Engineer: A strand phenylalanine, flanked by loops, marks this site on the multiple antibiotic resistance protein MarR from Eubacteriales.

The target sequence is: MNDFDNSLGYLLNIAAAINKNALFSVLAPYEITPEQFTLLTKIYTSSNGKTQRQLANETYKDEANTTRILKKLELKGYVEKLPGTKDKRNNFVFITEKGMGLIKILKPLVTDYRKSILKNLSEEEIKNMKAILKKLIEN

The starting design, a 76-residue minibinder, is: DEEDKSLKRAIKAAKRAIKVFKDSDDDDIEIAVFYMLQRLSYVKIVIKDYPKNKELVKELKDLKEELLEKIEKVEQ

Predicted complex (target, then binder):
């Protein structure tokens, strides 16, 4: 492995691509991309709801891409937008009944698949990797 | 008016959330609770910001309390 192939930036990019490509096979029968599933999960797990702006900020601040993905989820009926109010003007994004149904099906499938791609790592290695990655994300 | 429309929208959302919870089985209960929590948070915002139509506000407050009761029952 040359020095470029062992750089932290390169390794992070390749690991992310491997994880994303692996997820494609699980999601493809349901016509959902990894990006759509990731955004849907963020929406689903938000007990207070999130605005469209908040979702864009959480997806590495790619507002145009987030808006495009959100529109596709809305057209598929998995999420809905509820208008903001006088004091909270941005629209809120919530999961629908149809989106709940999809999450019920996909959540265990994705969980099992993610376990399989981590099978060569110990529980301690996974714990340490999560801690390191969280530091990089918060930076 | 826009305030009445917002109150009616929140009422519809709250009613749907309660129905979703009632129709859920034990395997779906966690997902149904998230669905209700999202609508509860929206309901609270609408009640705070749009207090003028007392009849609609009262209906929405009653639905808010029903959502809280159902969520609290699950969390026990």
């Amino acid at each position: 492995m040359n020095d470029f192939d062992n750089s932290l930036g390169y390794l992070l990019n390749i690991a992310a691509a491997i994880n994303k490509n692996a997820l494609f096979s699980v999601l493809a029968p349901y016509e959902i991309t990894p990006e759509q599933f990731t955004l849907l999960t963020k929406i689903y797990t938000s007990s207070n709801g999130k605005t469209q702006r908040q979702l864009a900020n959480e997806t590495y601040k790619d507002e145009a891409n987030t808006t495009r993905i959100l529109k596709k989820l809305e057209l598929k009926g998995y999420v809905e937008k509820l208008p903001g109010t006088k004091d909270k003007r941005n629209n809120f994004v919530f999961i629908t009944e149809k989106g709940m149904g999809l999450i019920k099906i996909l959540k265990p499938l994705v969980t099992d698949y993610r376990k399989s791609i981590l099978k060569n790592l110990s529980e301690e290695e996974i714990k340490n990797m999560k801690a390191i990655l969280k530091k990089l994300i918060e930076n | 008016d826009e305030e009445d429309k917002s109150l009616k929208r929140a009422i519809k959302a709250a009613k749907r959330a309660i129905k979703v919870f009632k129709d859920s089985d034990d395997d779906d209960i966690e997902i149904a609770v998230f669905y209700m929590l999202q609508r509860l948070s929206y309901v609270k915002i609408v009640i705070k910001d749009y207090p003028k139509n007392k009849e609609l506000v009262k209906e929405l407050k009653d639905l808010k309390e029903e959502l809280l009761e159902k969520i609290e029952k699950v969390e026990q």

How do the two meet?

Analyst: Mainly through the binder's second helix, which lies across target Phe94 and its neighbours. All structures and binding effects discussed here are computed, not measured. Each step mutates the reference, meaning the best binder so far, and is compared with it.

Engineer: What does p.Phe34Val do in that second helix?

Analyst: It is predicted to be helpful, and becomes the reference. The phenylalanine rests against target Tyr44, Thr45 and Ser47, whereas valine touches only Tyr44. Elsewhere, binder Tyr50 gains a hydrogen bond to the backbone of target Thr85, and some packing is lost. A smaller side chain may let the helix settle differently.

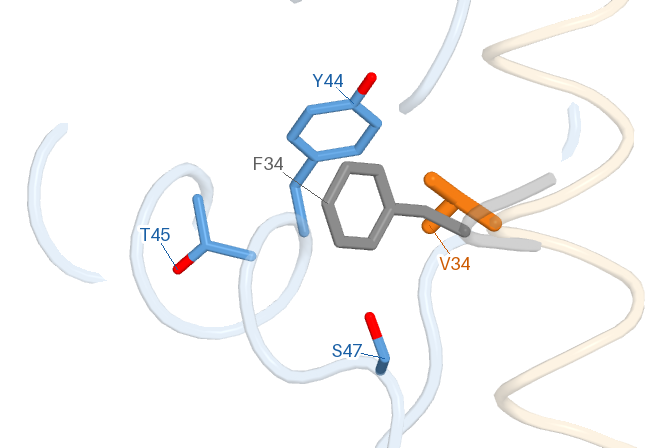
Binder p.Phe34Val beside target Tyr44, Thr45 and Ser47, with the old side chain gray, the new one orange and target residues blue. Here and below, any dashes link polar atoms that lie close in one sampled model; only those that persist from model to model count as bonds in the text.

Engineer: And p.Leu37Met/p.Arg39Asp, further along the helix?

Analyst: The predicted effect is strongly negative. In the reference, Leu37 touches target Ser47, while Arg39 forms a salt bridge with target Glu80, lies against Phe94 and hydrogen-bonds to the Ile95 backbone. The mutant cannot be placed reliably. Aspartate could repel Glu80, though the two mutations are not separated.

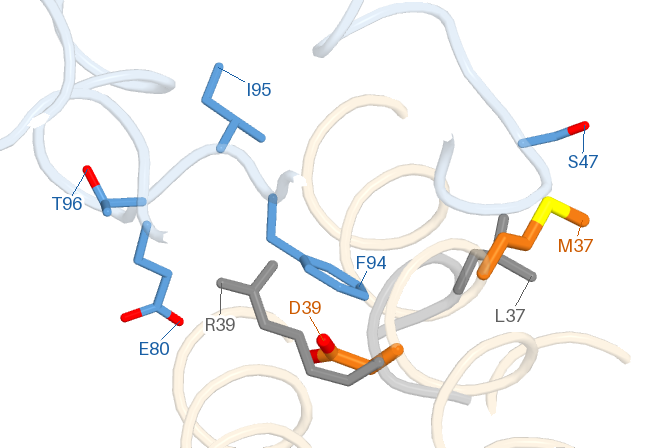
Binder p.Leu37Met/p.Arg39Asp with target Ser47, Glu80, Phe94 and Ile95.

Engineer: How about p.Ile18Val/p.Leu37Lys?

Analyst: The modelled interface improves, so both are carried forward. Binder position 18, in the first helix, has no lasting target contact in either form, and Lys37 meets target Ser47 as leucine does. The contacts don't explain the gain.

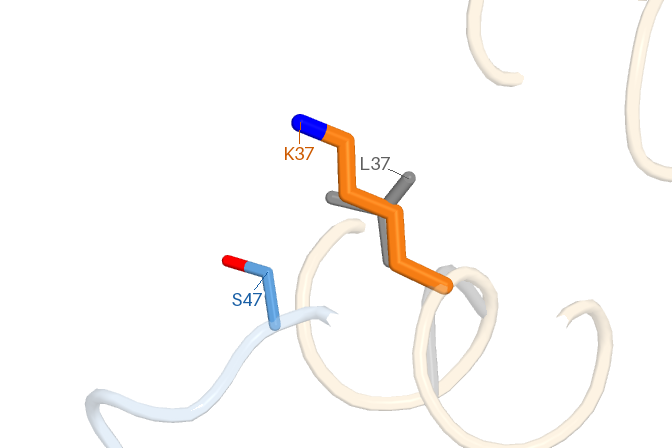
Binder p.Leu37Lys next to target Ser47.

Engineer: What comes of p.Ile31Val/p.Gln38Met, both in the second helix?

Analyst: They are predicted to be very harmful. Ile31 reaches target Tyr44, Met100 and Lys104, but valine retains only Met100. Gln38 hydrogen-bonds to the backbone of target Ile43, Ser46 and Ile95. Methionine fills that area and keeps the main-chain bond to target Ser47, but has no amide to make the others. Either loss could contribute.

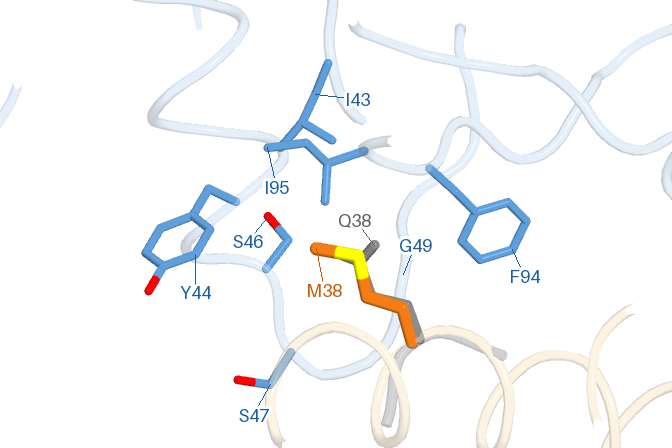
Binder p.Gln38Met among target Ile43, Tyr44, Ser46, Ser47, Phe94 and Ile95.

Engineer: And p.Gln38Tyr/p.Ser41Tyr?

Analyst: The modelled interface deteriorates sharply. The reference has Gln38's hydrogen bonds, plus one from Ser41 to the backbone of target Asn48. No dependable binding arrangement emerges for the mutant, so its contacts are unknown. A bulky ring is probably a poor substitute for the glutamine amide.

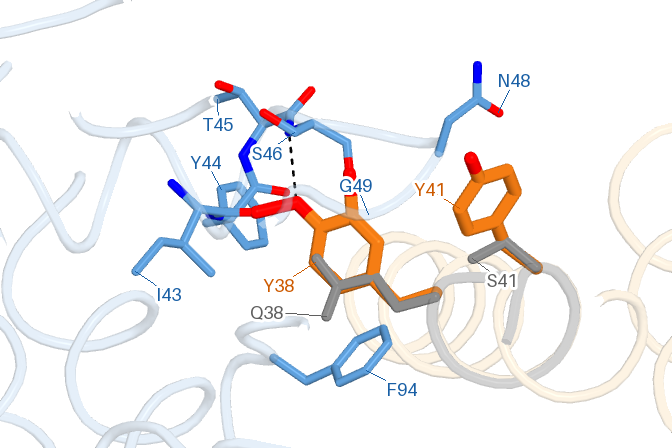
Binder p.Gln38Tyr/p.Ser41Tyr with target Ile43, Ser46, Asn48 and Phe94.

Engineer: What about p.Arg39Met alone?

Analyst: It is predicted to be highly deleterious. Methionine lies against target Leu82 and Phe94, but gives up arginine's salt bridge to Glu80 and its bond to the Ile95 backbone. Binder Tyr35 and Lys37 lose packing too. This single mutation suggests that nonpolar contact cannot replace arginine's charged, hydrogen-bonding tip.

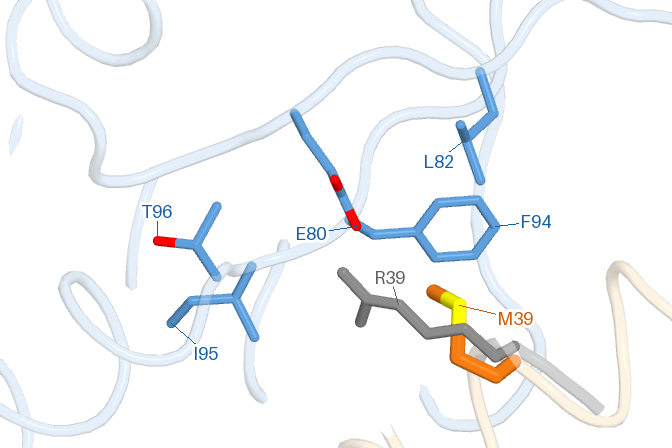
Binder p.Arg39Met near target Glu80, Leu82, Phe94 and Ile95.

Engineer: How does p.Lys37Tyr/p.Tyr42Lys fare?

Analyst: Its predicted effect is strongly negative. Lys37 touches only target Ser47, while Tyr42, also in the second helix, covers target Leu82, Phe92 and Phe94 and bonds to the Pro83 backbone. The mutant's placement is too uncertain to describe. Putting a charge over that hydrophobic patch is a plausible cause, though not an isolated one.

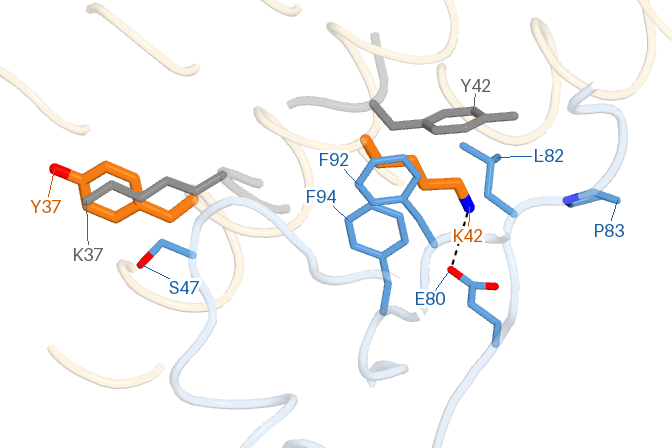
Binder p.Lys37Tyr/p.Tyr42Lys with target Ser47, Leu82, Pro83, Phe92 and Phe94.

Engineer: And p.Ser41Met?

Analyst: That is predicted to be neutral, and the reference stays. Serine's hydrogen bond to the target Asn48 backbone gives way to methionine packing against Asn48, Gly49, Phe92 and Phe94. The wider contact may offset the lost bond.

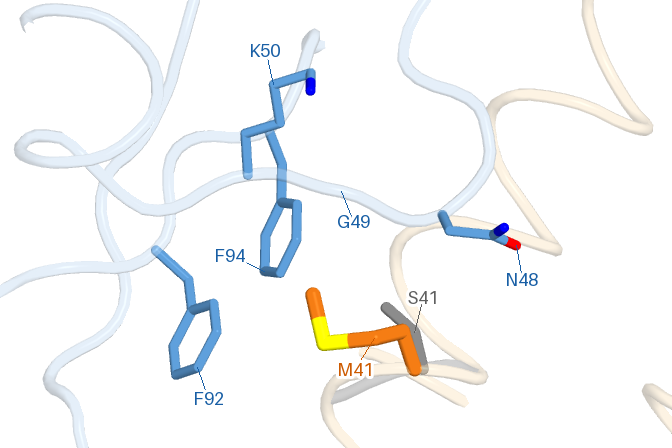
Binder p.Ser41Met beside target Asn48, Gly49, Phe92 and Phe94.

Engineer: What happens with p.Arg9Lys/p.Gln38Leu?

Analyst: The modelled interface deteriorates greatly. At position 9, in the first helix, lysine keeps arginine's contact with target Pro83 but loses Leu82. Leu38 sits against target Ser46, Ser47 and Phe94 with none of glutamine's hydrogen bonds. As with methionine, a nonpolar side chain may leave the target's backbone groups without partners.

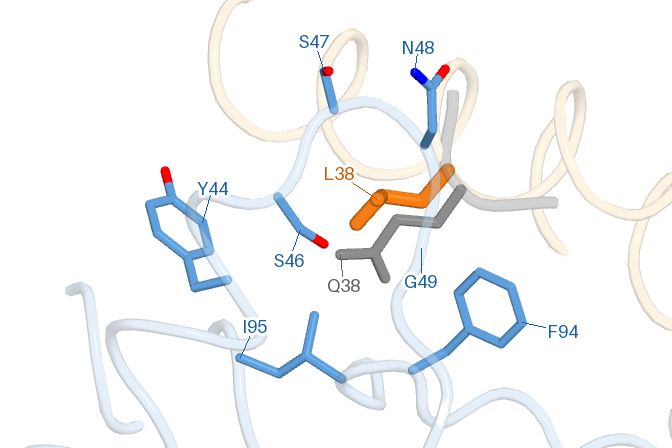
Binder p.Gln38Leu among target Ser46, Ser47, Phe94 and Ile95.

Engineer: What does p.Lys8Glu do?

Analyst: It is predicted to be harmless, with no gain, and is not kept. Neither residue at this first-helix position holds a contact with the target, which is probably why the charge reversal matters so little.

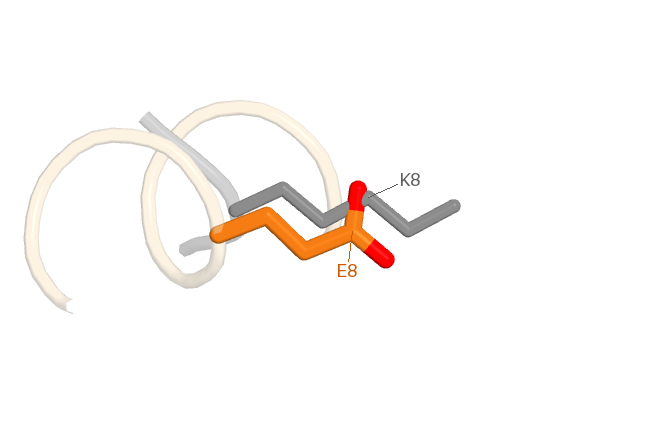
Binder p.Lys8Glu, with no target residue close enough to draw.

Engineer: And p.Ile31Met/p.Gln38Lys?

Analyst: The pair is predicted to be very harmful. Met31 keeps isoleucine's contacts and adds target Ile103. Lys38 bonds to the backbone of target Ile43, Tyr44 and Ser46, but the links to Ile95 and Ser47 disappear, and binder Ser41 shifts its bond from target Asn48 to Gly49. Lysine's side chain only donates hydrogen bonds, whereas glutamine's also accepts them, which may help it tie the target's loop to the strand.

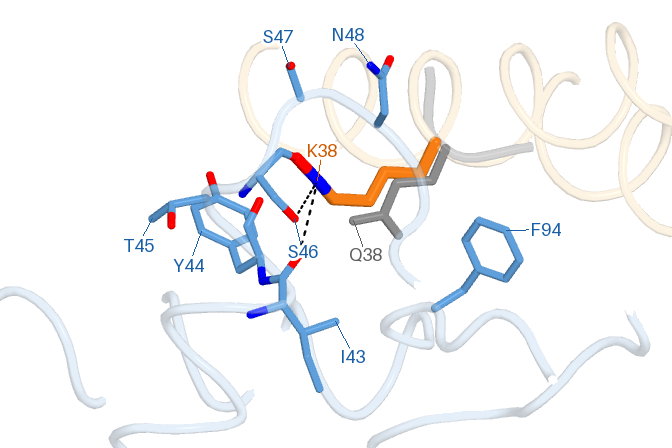
Binder p.Gln38Lys with target Ile43, Tyr44, Ser46, Ser47 and Phe94.

Engineer: How about p.Arg9Val/p.Tyr35Phe?

Analyst: The predicted effect is neutral, so neither is adopted. Val9 still touches target Pro83, though not Leu82. Phe35, in the second helix, lies against target Thr96, Glu97 and Met100 just as tyrosine does. Both this hydroxyl and the arginine at position 9 appear dispensable.

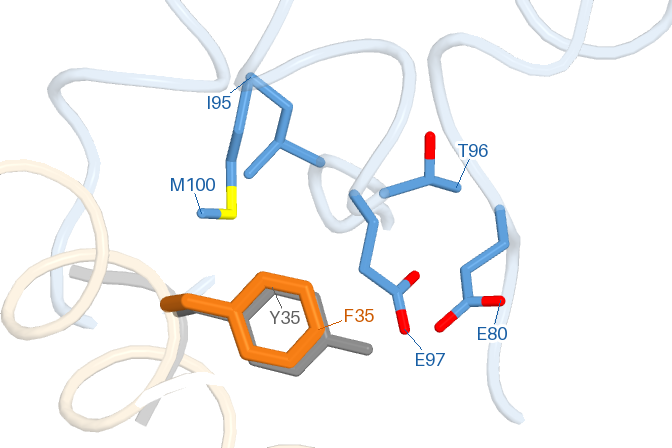
Binder p.Tyr35Phe beside target Thr96, Glu97 and Met100.

Engineer: What follows from p.Ile31Val/p.Val46Ile?

Analyst: This step is predicted to be deleterious. Val31 here retains isoleucine's partners, target Tyr44, Met100 and Lys104. Position 46, later in the second helix, only grazes target Thr85 either way. The shorter side chain at 31 might fit less snugly, but the contacts offer no clear explanation.

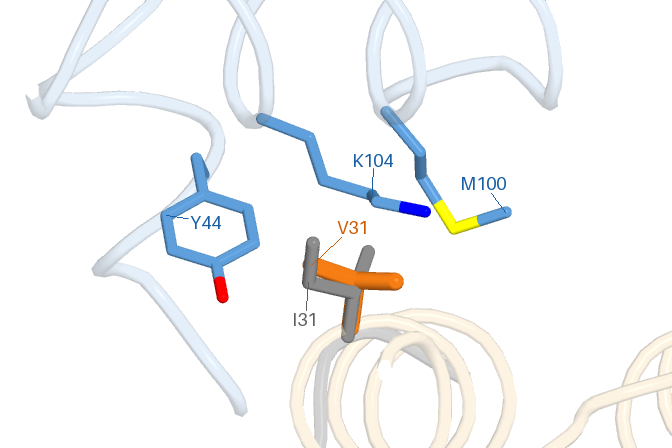
Binder p.Ile31Val near target Tyr44, Met100 and Lys104.

Engineer: And p.Tyr35Arg/p.Arg39Gln?

Analyst: The modelled interface deteriorates severely. Arg35 takes over the salt bridge to target Glu80 and the bond to the Ile95 backbone, but tyrosine's packing is gone, and Gln39 merely brushes target Glu80, Leu82 and Phe94. Binder Gln38 also loses its main-chain bond to target Ser47. Supplying arginine's polar contacts from a turn away seems insufficient.

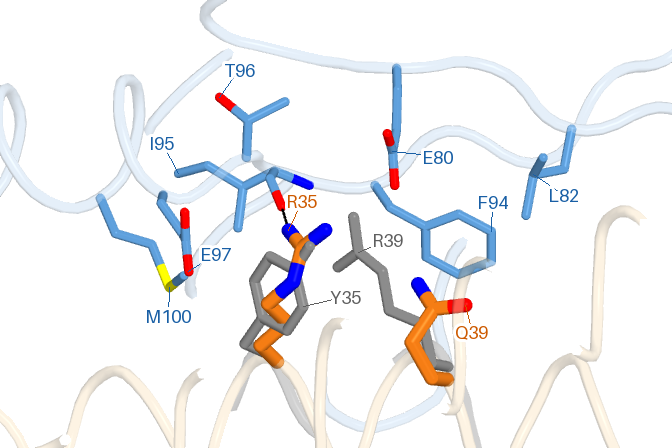
Binder p.Tyr35Arg/p.Arg39Gln with target Glu80, Phe94, Ile95, Glu97 and Met100.

Engineer: What about p.Tyr35Lys by itself?

Analyst: The predicted effect is large and negative. Lysine forms salt bridges with target Glu80 and Glu97 but loses the ring's contact with Thr96 and Met100. Binder Gln38 and Arg39 both let go of the target Ile95 backbone, and binder Asp28 loses its salt bridge to target Lys104. The ring may hold the helix where those interactions can form.

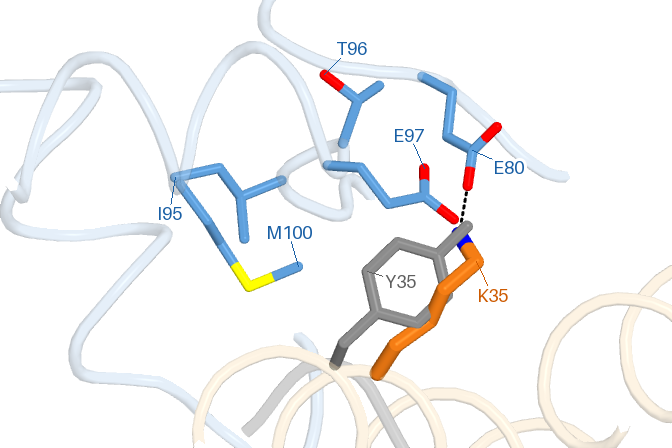
Binder p.Tyr35Lys among target Glu80, Ile95, Thr96, Glu97 and Met100.

Engineer: How does p.Tyr42Phe turn out?

Analyst: It is predicted to be harmful. The ring still covers target Leu82, Phe92 and Phe94, but without the hydroxyl there is no bond to the Pro83 backbone. Binder Arg9 also loses target Leu82, and binder Gln38 its main-chain bond to target Ser47. Unlike the hydroxyl at position 35, this one appears to matter.

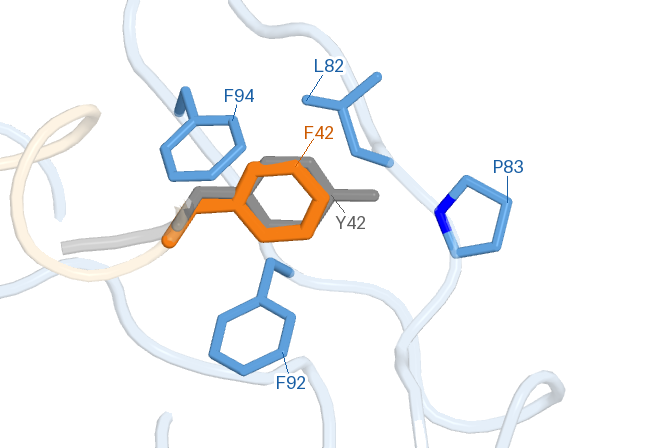
Binder p.Tyr42Phe beside target Leu82, Pro83, Phe92 and Phe94.

Engineer: And p.Glu2Arg/p.Ile45Tyr?

Analyst: Together they are predicted to be neutral, leaving the reference unchanged. Near the binder's N-terminus, Glu2 pairs with target Lys88, while arginine finds no stable partner. In the second helix, Tyr45 keeps isoleucine's contact with target Phe92 and exchanges Thr85 for Lys88. The effects could be small, or could cancel.

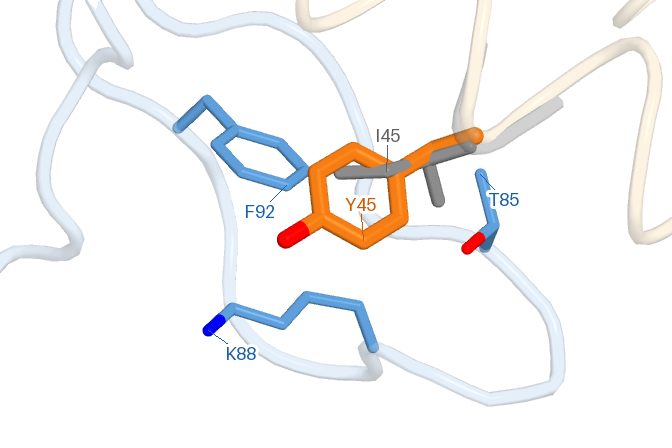
Binder p.Ile45Tyr with target Thr85, Lys88 and Phe92.

Engineer: What does p.Ile31Tyr/p.Val46Asn do?

Analyst: It is predicted to be beneficial, and becomes the reference. Tyr31 meets target Tyr44, Met100 and Lys104, as isoleucine does, and Asn46, like valine, hardly reaches target Thr85. Binder Asp49 gains a salt bridge with target Lys86, while binder Arg9 loses target Leu82. The ring may fill the space at 31 better, but neither mutation can be credited alone.

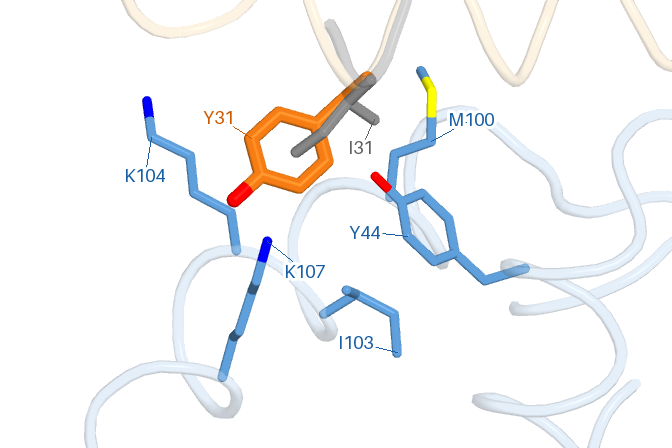
Binder p.Ile31Tyr near target Tyr44, Met100 and Lys104.

Engineer: Which design is best overall?

Analyst: The one carrying p.Ile18Val/p.Ile31Tyr/p.Phe34Val/p.Leu37Lys/p.Val46Asn. It is predicted to be far better than the start, and its interface is modelled with confidence.

Its sequence is: DEEDKSLKRAIKAAKRAVKVFKDSDDDDIEYAVVYMKQRLSYVKINIKDYPKNKELVKELKDLKEELLEKIEKVEQ

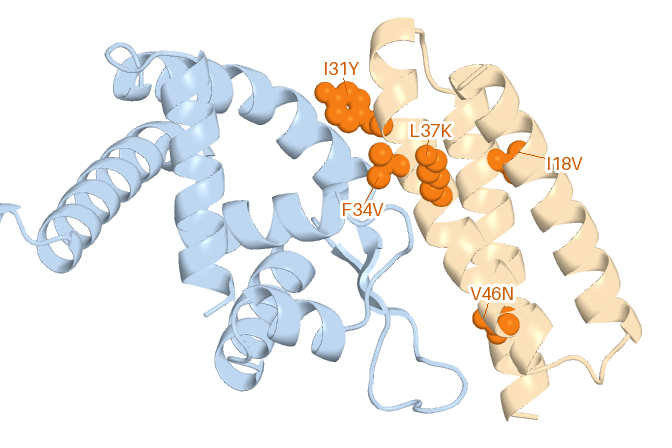
The whole final complex, with the target pale blue, the binder pale orange and side chains that differ from the start as orange spheres.

Engineer: So what does this target want from a binder?

Analyst: The predictions favor a helix anchored by binder positions 35, 38, 39 and 42. Position 35 suits an aromatic ring, tyrosine or phenylalanine, against target Thr96, Glu97 and Met100. Glutamine at 38 links the backbone of target Ile43, Ser46 and Ile95; every replacement fares much worse, although each comes with a second mutation. Arginine at 39 pairs with target Glu80 and bonds to Ile95. Tyrosine at 42 covers the hydrophobic patch around target Phe94 while its hydroxyl reaches Pro83.

Around that core, they favor valine over phenylalanine at binder position 34 and, on paired evidence only, tyrosine at 31 and lysine at 37. Positions 8 and 41 tolerate glutamate and methionine, respectively. They argue against valine at 31, a positive charge in place of the rings at 35 or 42, and giving up the hydrogen bonds that 38, 39 and 42 make to the target's backbone, even in exchange for extra packing or new salt bridges.